# Nanobody variants against a Xanthomonadaceae transcriptional regulator

The target was a transcriptional regulator from Xanthomonadaceae.

Target sequence: MKALDLAIEIAQGPAALARALGIKPPSIFGWYARKRIPAERCAAIEAATGVPRHALRPDIFPVPSLRGGVAGGSAIEAPPVQPSDPVTSKPI

Starting nanobody, numbered sequentially rather than by an antibody scheme: QLQLVESGGGLVQAGGSLRLSCTASGSTGDMGWFRQGPGKEREFVAYINWSGSEIYYADSVKGRFTISRDNAKNTLYLQMNSLKSEDTAVYYCAAFYALRGYEFVWGKGTRVTVSS

The predicted pose of the binder on its target:
Amino acid sequence: MKALDLAIEIAQGPAALARALGIKPPSIFGWYARKRIPAERCAAIEAATGVPRHALRPDIFPVPSLRGGVAGGSAIEAPPVQPSDPVTSKPI
Amino acid sequence: QLQLVESGGGLVQAGGSLRLSCTASGSTGDMGWFRQGPGKEREFVAYINWSGSEIYYADSVKGRFTISRDNAKNTLYLQMNSLKSEDTAVYYCAAFYALRGYEFVWGKGTRVTVSS
């Protein structure tokens, strides 16, 4: 889950990452609860943040020695307060 | 570094109410409640963003549970009304750490038992 922490930092918060992916923020909390990012989300996370899919799911995308990981982004302290789009709850 | 401590759990009769609290040792961003029933996976209950302007509930708790927060006290709340035996679980607070990155942190949990 370290790669997901980095992706969230680059996106400047879990709500910001959720918006970039077209999902609701509770889905991201659910990935932490299961300690696993859905394989189908890895490409979109990479596109939004530059964090490579083989860092997000090394069990599925095994190309570690051919490409360097994307370290990317500045460290982000606190997220700014901002309204998020209204959305319905989604089961995890 | 960030610590979350839940409180307010206990034994309650079906139809009753409880209010859970979660106090953070520092500033937090988005927060939520999860629960884990016996032999089950940890499941989502409720989410709130920092300002309180965006809130989500699991379908099973909508209309019965209310999430809120008091940022001056670094405290997250869950008001649980009309409790059912199915609500029996250990309730966990979860948060993204707002200082020095977006680290995700779980609390230790507080047990809620709903007797029929």

All structures and binding outcomes here were computational predictions, and none was measured.

## Binder residues near target Pro25 and Phe29

The first candidate carried E54Y, and predicted affinity fell sharply. Binder Glu54 had only grazed target Pro25, yet with tyrosine there the complex could not be modelled reliably. So slight a contact did not explain the loss. The starting design remained the incumbent, the best so far and the basis for the next candidate.

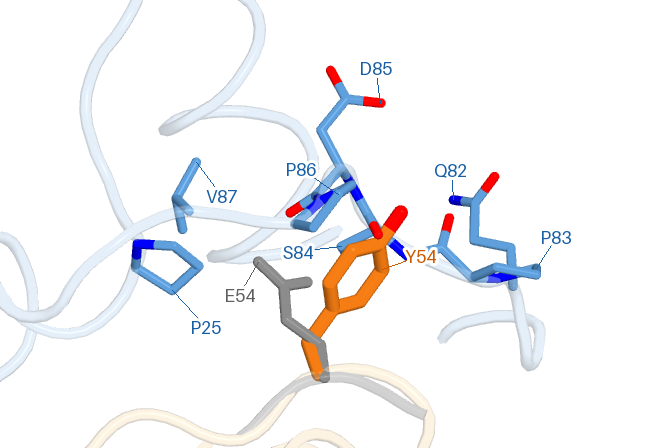
E54Y overlaid on the earlier pose near target Pro25 and Gln82 to Val87, with the old side chain gray, the new one orange and target residues blue. These views use one predicted model apiece and draw its polar contacts as dashes; the text counts only contacts that most of the models share.

Y47D, E54R and G101Y together were computed to be strongly unfavorable. Binder Tyr47 had rested against target Pro25, Pro26 and Phe29, while binder Glu54 and Gly101 made little or no contact. No dependable binding geometry emerged. Replacing a ring with a charge on that nonpolar patch was a plausible cause, though not an isolated one.

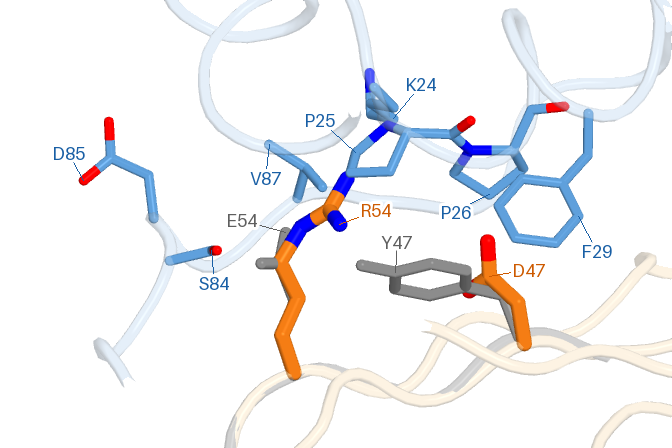
Y47D and E54R overlaid on the earlier pose near target Lys24, Pro25, Pro26 and Phe29.

With E54D and F104I, predicted binding was reduced. Binder Asp54 still skimmed target Pro25, and binder Ile104 met target Phe29 and Tyr32 as phenylalanine had. The nanobody shifted, bringing its Arg42 against target Ala33 and its Trp106 against target Tyr32. These additions may not have offset the lost aromatic packing.

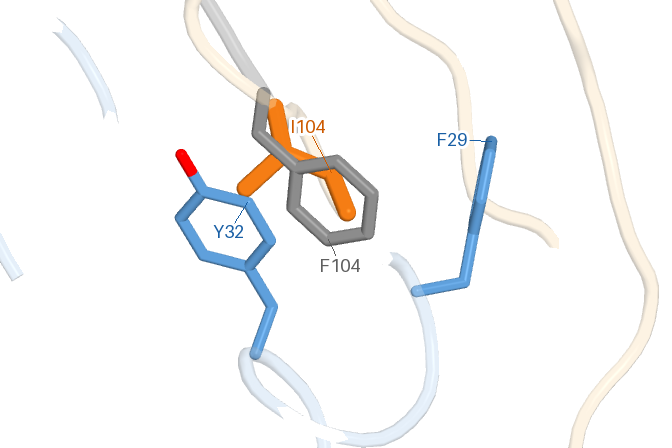
F104I beside target Phe29 and Tyr32, with the old binder overlaid on the new pose.

## Around target Lys24 and the binder's first loop

Y56E was expected to hurt. Binder Tyr56 had lain across target Lys24, Pro25 and Pro26. Glutamate formed a salt bridge with that lysine and still met Pro26, but lost Pro25. An exposed charge pair competes with water, and this one was apparently worth less than the ring's broad contact.

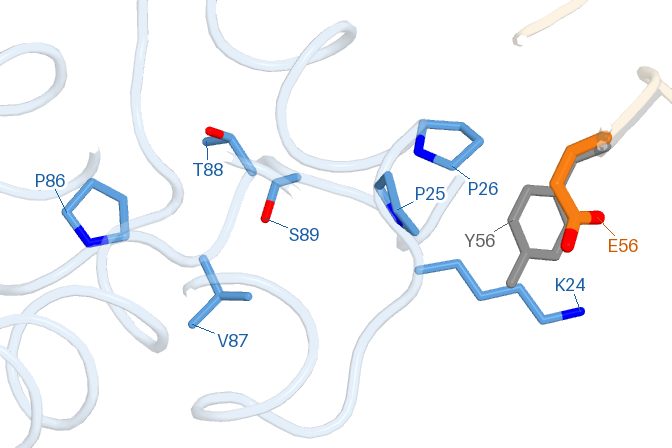
Y56E beside target Lys24, Pro25 and Pro26.

G29A was predicted to be beneficial and became the incumbent. Neither glycine nor alanine at this binder position touched the target consistently. The pose moved, and binder Tyr102 lost its contact with target Glu9. Alanine may have restrained a flexible loop, but the contacts did not explain the gain.

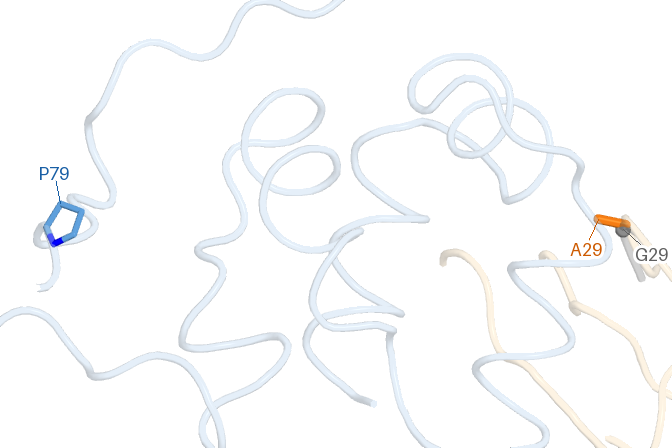
G29A with target Pro79.

Predicted affinity fell with Y56N. Binder Asn56 reached only target Pro26, giving up Lys24 and Pro25. Both a charged and a neutral replacement had now fared worse than tyrosine, suggesting that this surface favored a large, flat side chain.

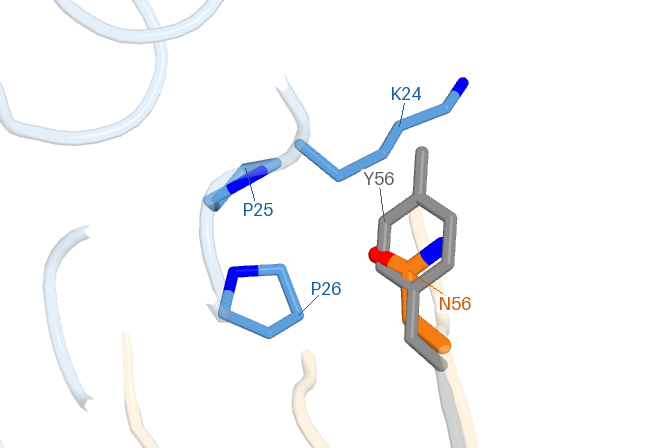
Y56N beside target Lys24, Pro25 and Pro26.

## The target's Ile8 to Pro14 stretch and its neighbors

The combination of G32F, Y47P and Y102A was predicted to be highly deleterious. Binder Tyr102 had covered target Ile8, Gln12, Gly13 and Pro14, hydrogen bonding to the Gln12 backbone. The candidate removed that ring and binder Tyr47's, added bulk where binder Gly32 had brushed target Phe29, and could not be placed with confidence. Proline can also distort a framework strand, so any of these mutations might have contributed.

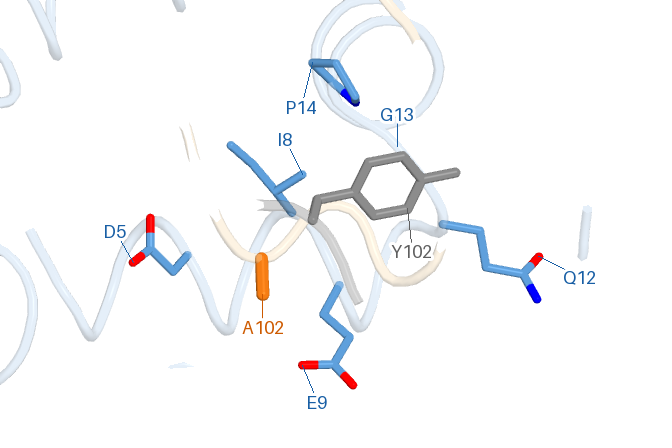
Y102A overlaid on the earlier pose near target Ile8, Glu9, Gln12, Gly13 and Pro14.

Pairing G101R with Y102I improved predicted binding, and both were carried forward. Binder Arg101, like the glycine, scarcely reached target Glu9. In a shifted pose, binder Ile102 gave up target Gln12 through Pro14, kept Ile8, and gained packing and a backbone hydrogen bond with Glu9. Binder Trp106 also reached target Tyr32. The new bond or a positive charge near the acid may have helped, but neither mutation was tested alone.

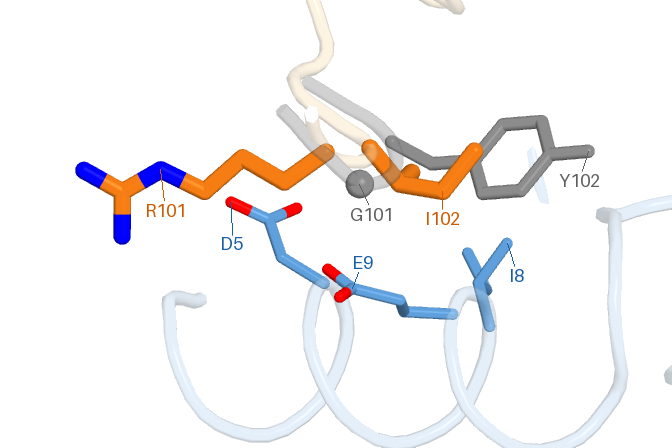
Y102I and G101R near target Asp5, Ile8 and Glu9, with the old binder overlaid on the new pose.

For D30I, Y47S and A94W, predicted affinity fell steeply. Binder residue 30 kept target Pro14 but lost Phe29, while binder Ser47 kept Phe29 but lost target Pro25 and Pro26. Binder Trp94 touched Phe29 as alanine had. Elsewhere, binder Phe44 gained target Phe29 and binder Trp106 lost target Tyr32. Uncovering the prolines or crowding Phe29 could each have been costly.

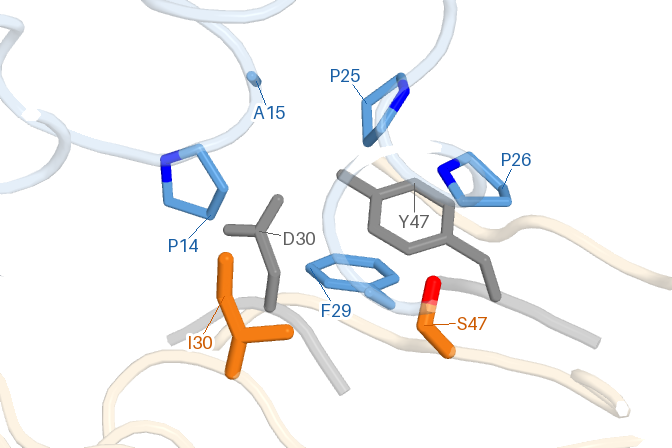
Y47S and D30I among target Pro14, Ala15, Pro25, Pro26 and Phe29.

D30N, A98L and I102E were expected to hurt greatly. Binder Asp30 had contacted target Pro14 and Phe29, binder Ala98 had no regular partner, and binder Ile102 had sat against target Ile8 and Glu9. The new model was too uncertain to read contacts from, although repulsion between binder Glu102 and target Glu9 was a reasonable suspicion.

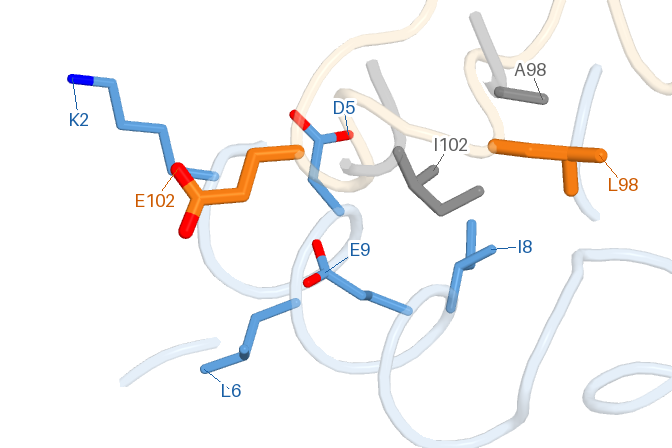
I102E and A98L overlaid on the earlier pose near target Asp5, Ile8 and Glu9.

With A98R, I102Y and E103R, predicted affinity rose, giving a new incumbent. Binder Arg98 formed a salt bridge with target Glu9. The restored binder Tyr102 spanned target Ile8, Glu9, Gln12, Gly13 and Pro14 while keeping the backbone hydrogen bond to Glu9. Binder Glu103 had lightly touched target Asp5, whereas arginine found no lasting partner, and binder Trp106 left target Tyr32. Wider packing and a better charge match to this acidic patch probably helped, though their shares could not be separated.

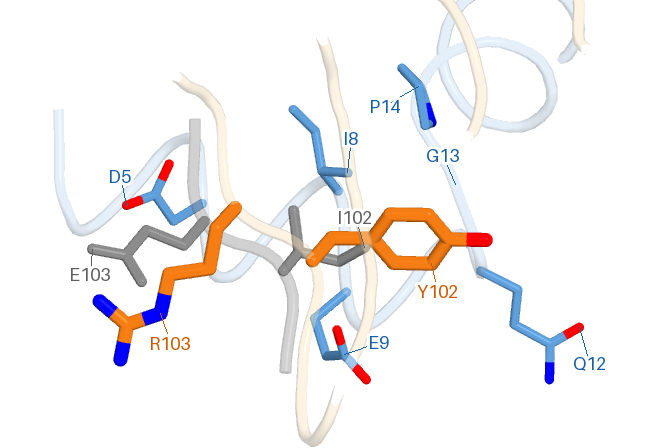
I102Y and E103R near target Asp5, Ile8, Glu9, Gln12 and Pro14.

Predicted binding was greatly reduced by R98E, R100N and F104L. Binder Glu98 lost the salt bridge to target Glu9, binder Asn100 lost a glancing contact with it, and binder Tyr102 lost its backbone bond to it. Binder Leu104 still met target Phe29 and Tyr32, while binder Arg42 and Trp106 gained target Ala33 and Tyr32, respectively. The pattern suggested that the Glu9 interactions mattered, although the missing ring may also have counted.

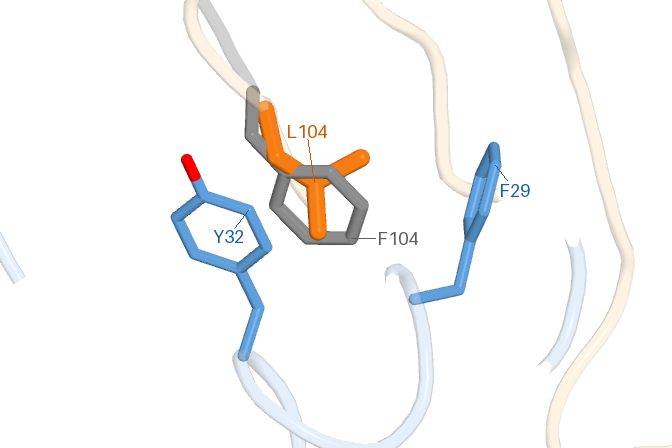
F104L beside target Phe29 and Tyr32.

A candidate bearing F96W, R98G and R101G was computed to be very unfavorable. Binder Trp96 touched the same target residues as phenylalanine: Ile8, Pro14, Ile28, Phe29 and Tyr32. Target Glu9 again lost its salt bridge and its bond with binder Tyr102, while binder residue 101 stayed marginal. Lost charge, a looser loop or an oversized ring could each have been responsible.

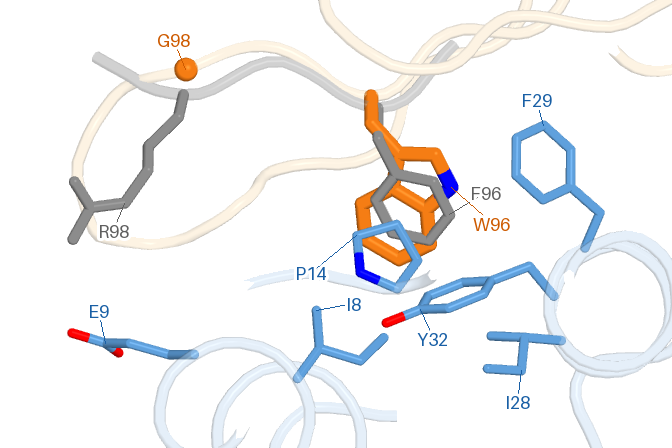
F96W and R98G among target Ile8, Glu9, Pro14, Ile28, Phe29 and Tyr32.

## Along the target helix bearing Phe29

M31W alone sent predicted affinity far below the incumbent's. Both binder side chains made only fleeting contact with target Phe29, and binder Trp106 gained target Tyr32. The contacts offered no explanation, though the bulky indole may have disturbed the nanobody's own packing.

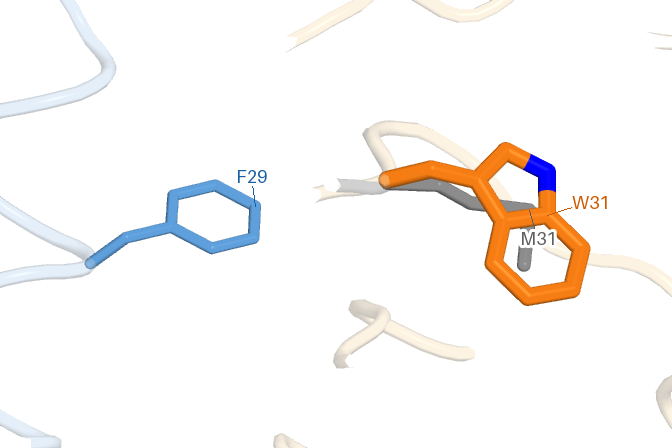
M31W near target Phe29.

Together, Y56E and F104M were predicted to be strongly deleterious. Binder Glu56 again paired with target Lys24 and lost Pro25, while binder Met104 retained target Phe29 and Tyr32. Binder Asp30 lost target Pro14, and the incumbent's salt bridge from binder Glu41 to target Arg34 disappeared. Removing both rings may have loosened the wider interface.

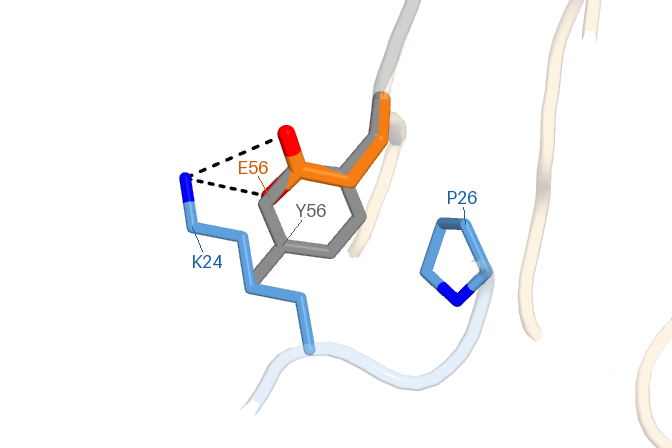
Y56E beside target Lys24 and Pro26, with the old binder overlaid on the new pose.

D30E left predicted binding essentially unchanged and was not retained. Binder Glu30 lay against target Pro14 and Phe29 just as aspartate had, so the extra methylene seemed to be tolerated without adding anything.

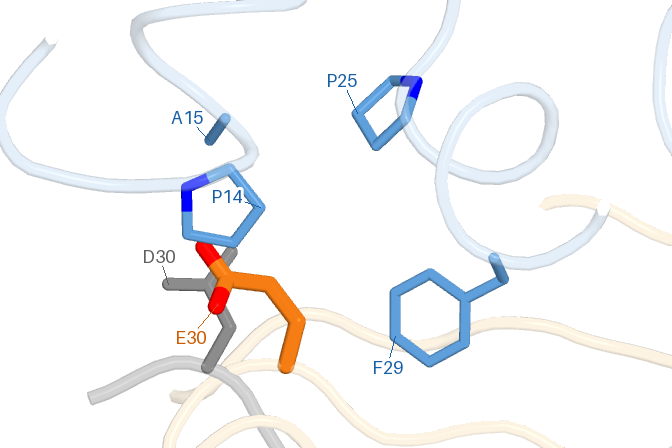
D30E near target Pro14, Ala15, Pro25 and Phe29.

A95L was computed to be unfavorable. Binder residue 95 hardly touched target Phe29 in either form, but binder Glu41 lost its salt bridge to target Arg34. The larger side chain may therefore have acted indirectly, through the framework.

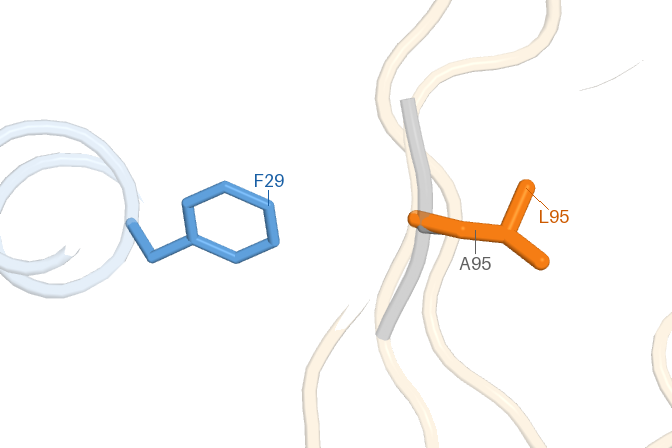
A95L near target Phe29.

## The interface as a whole

The best design was the incumbent established by A98R, I102Y and E103R. It differed from the start by G29A, A98R, G101R and E103R, with a confidently modelled interface and greatly improved predicted binding.

Final sequence: QLQLVESGGGLVQAGGSLRLSCTASGSTADMGWFRQGPGKEREFVAYINWSGSEIYYADSVKGRFTISRDNAKNTLYLQMNSLKSEDTAVYYCAAFYRLRRYRFVWGKGTRVTVSS

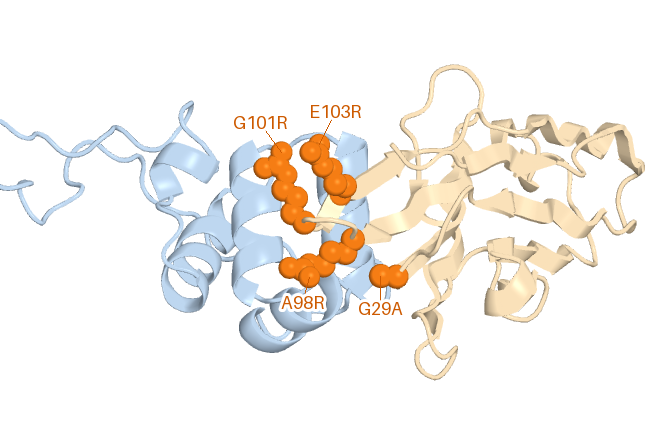
The final complex, with the target pale blue, the binder pale orange and side chains that differ from the start as orange spheres.

The predictions favored an aromatic binder face over the target's nonpolar surface. Binder Phe34, Phe96, Phe104 and Trp106 covered the target helix around Phe29, Tyr32 and Ala33, while binder Phe44, Tyr47 and Tyr56 covered the target's Lys24 to Pro26 stretch. The case for a ring was clearest at binder position 56, where single mutations tested it.

Near target Glu9, the predictions favored a positively charged binder loop, with Arg98 supplying a salt bridge and Tyr102 providing broad packing and a backbone hydrogen bond, although this evidence came from combined mutations. They also preferred alanine to glycine at binder position 29, accepted either acid at 30, and paired binder Glu41 with target Arg34.

They disfavored the bulkier binder residues Trp31, Tyr54 and Leu95, and trading Tyr56 for a salt bridge. Combinations that replaced binder Tyr47, Arg98 or Phe104, or put an acid next to target Glu9, were also consistently expected to hurt.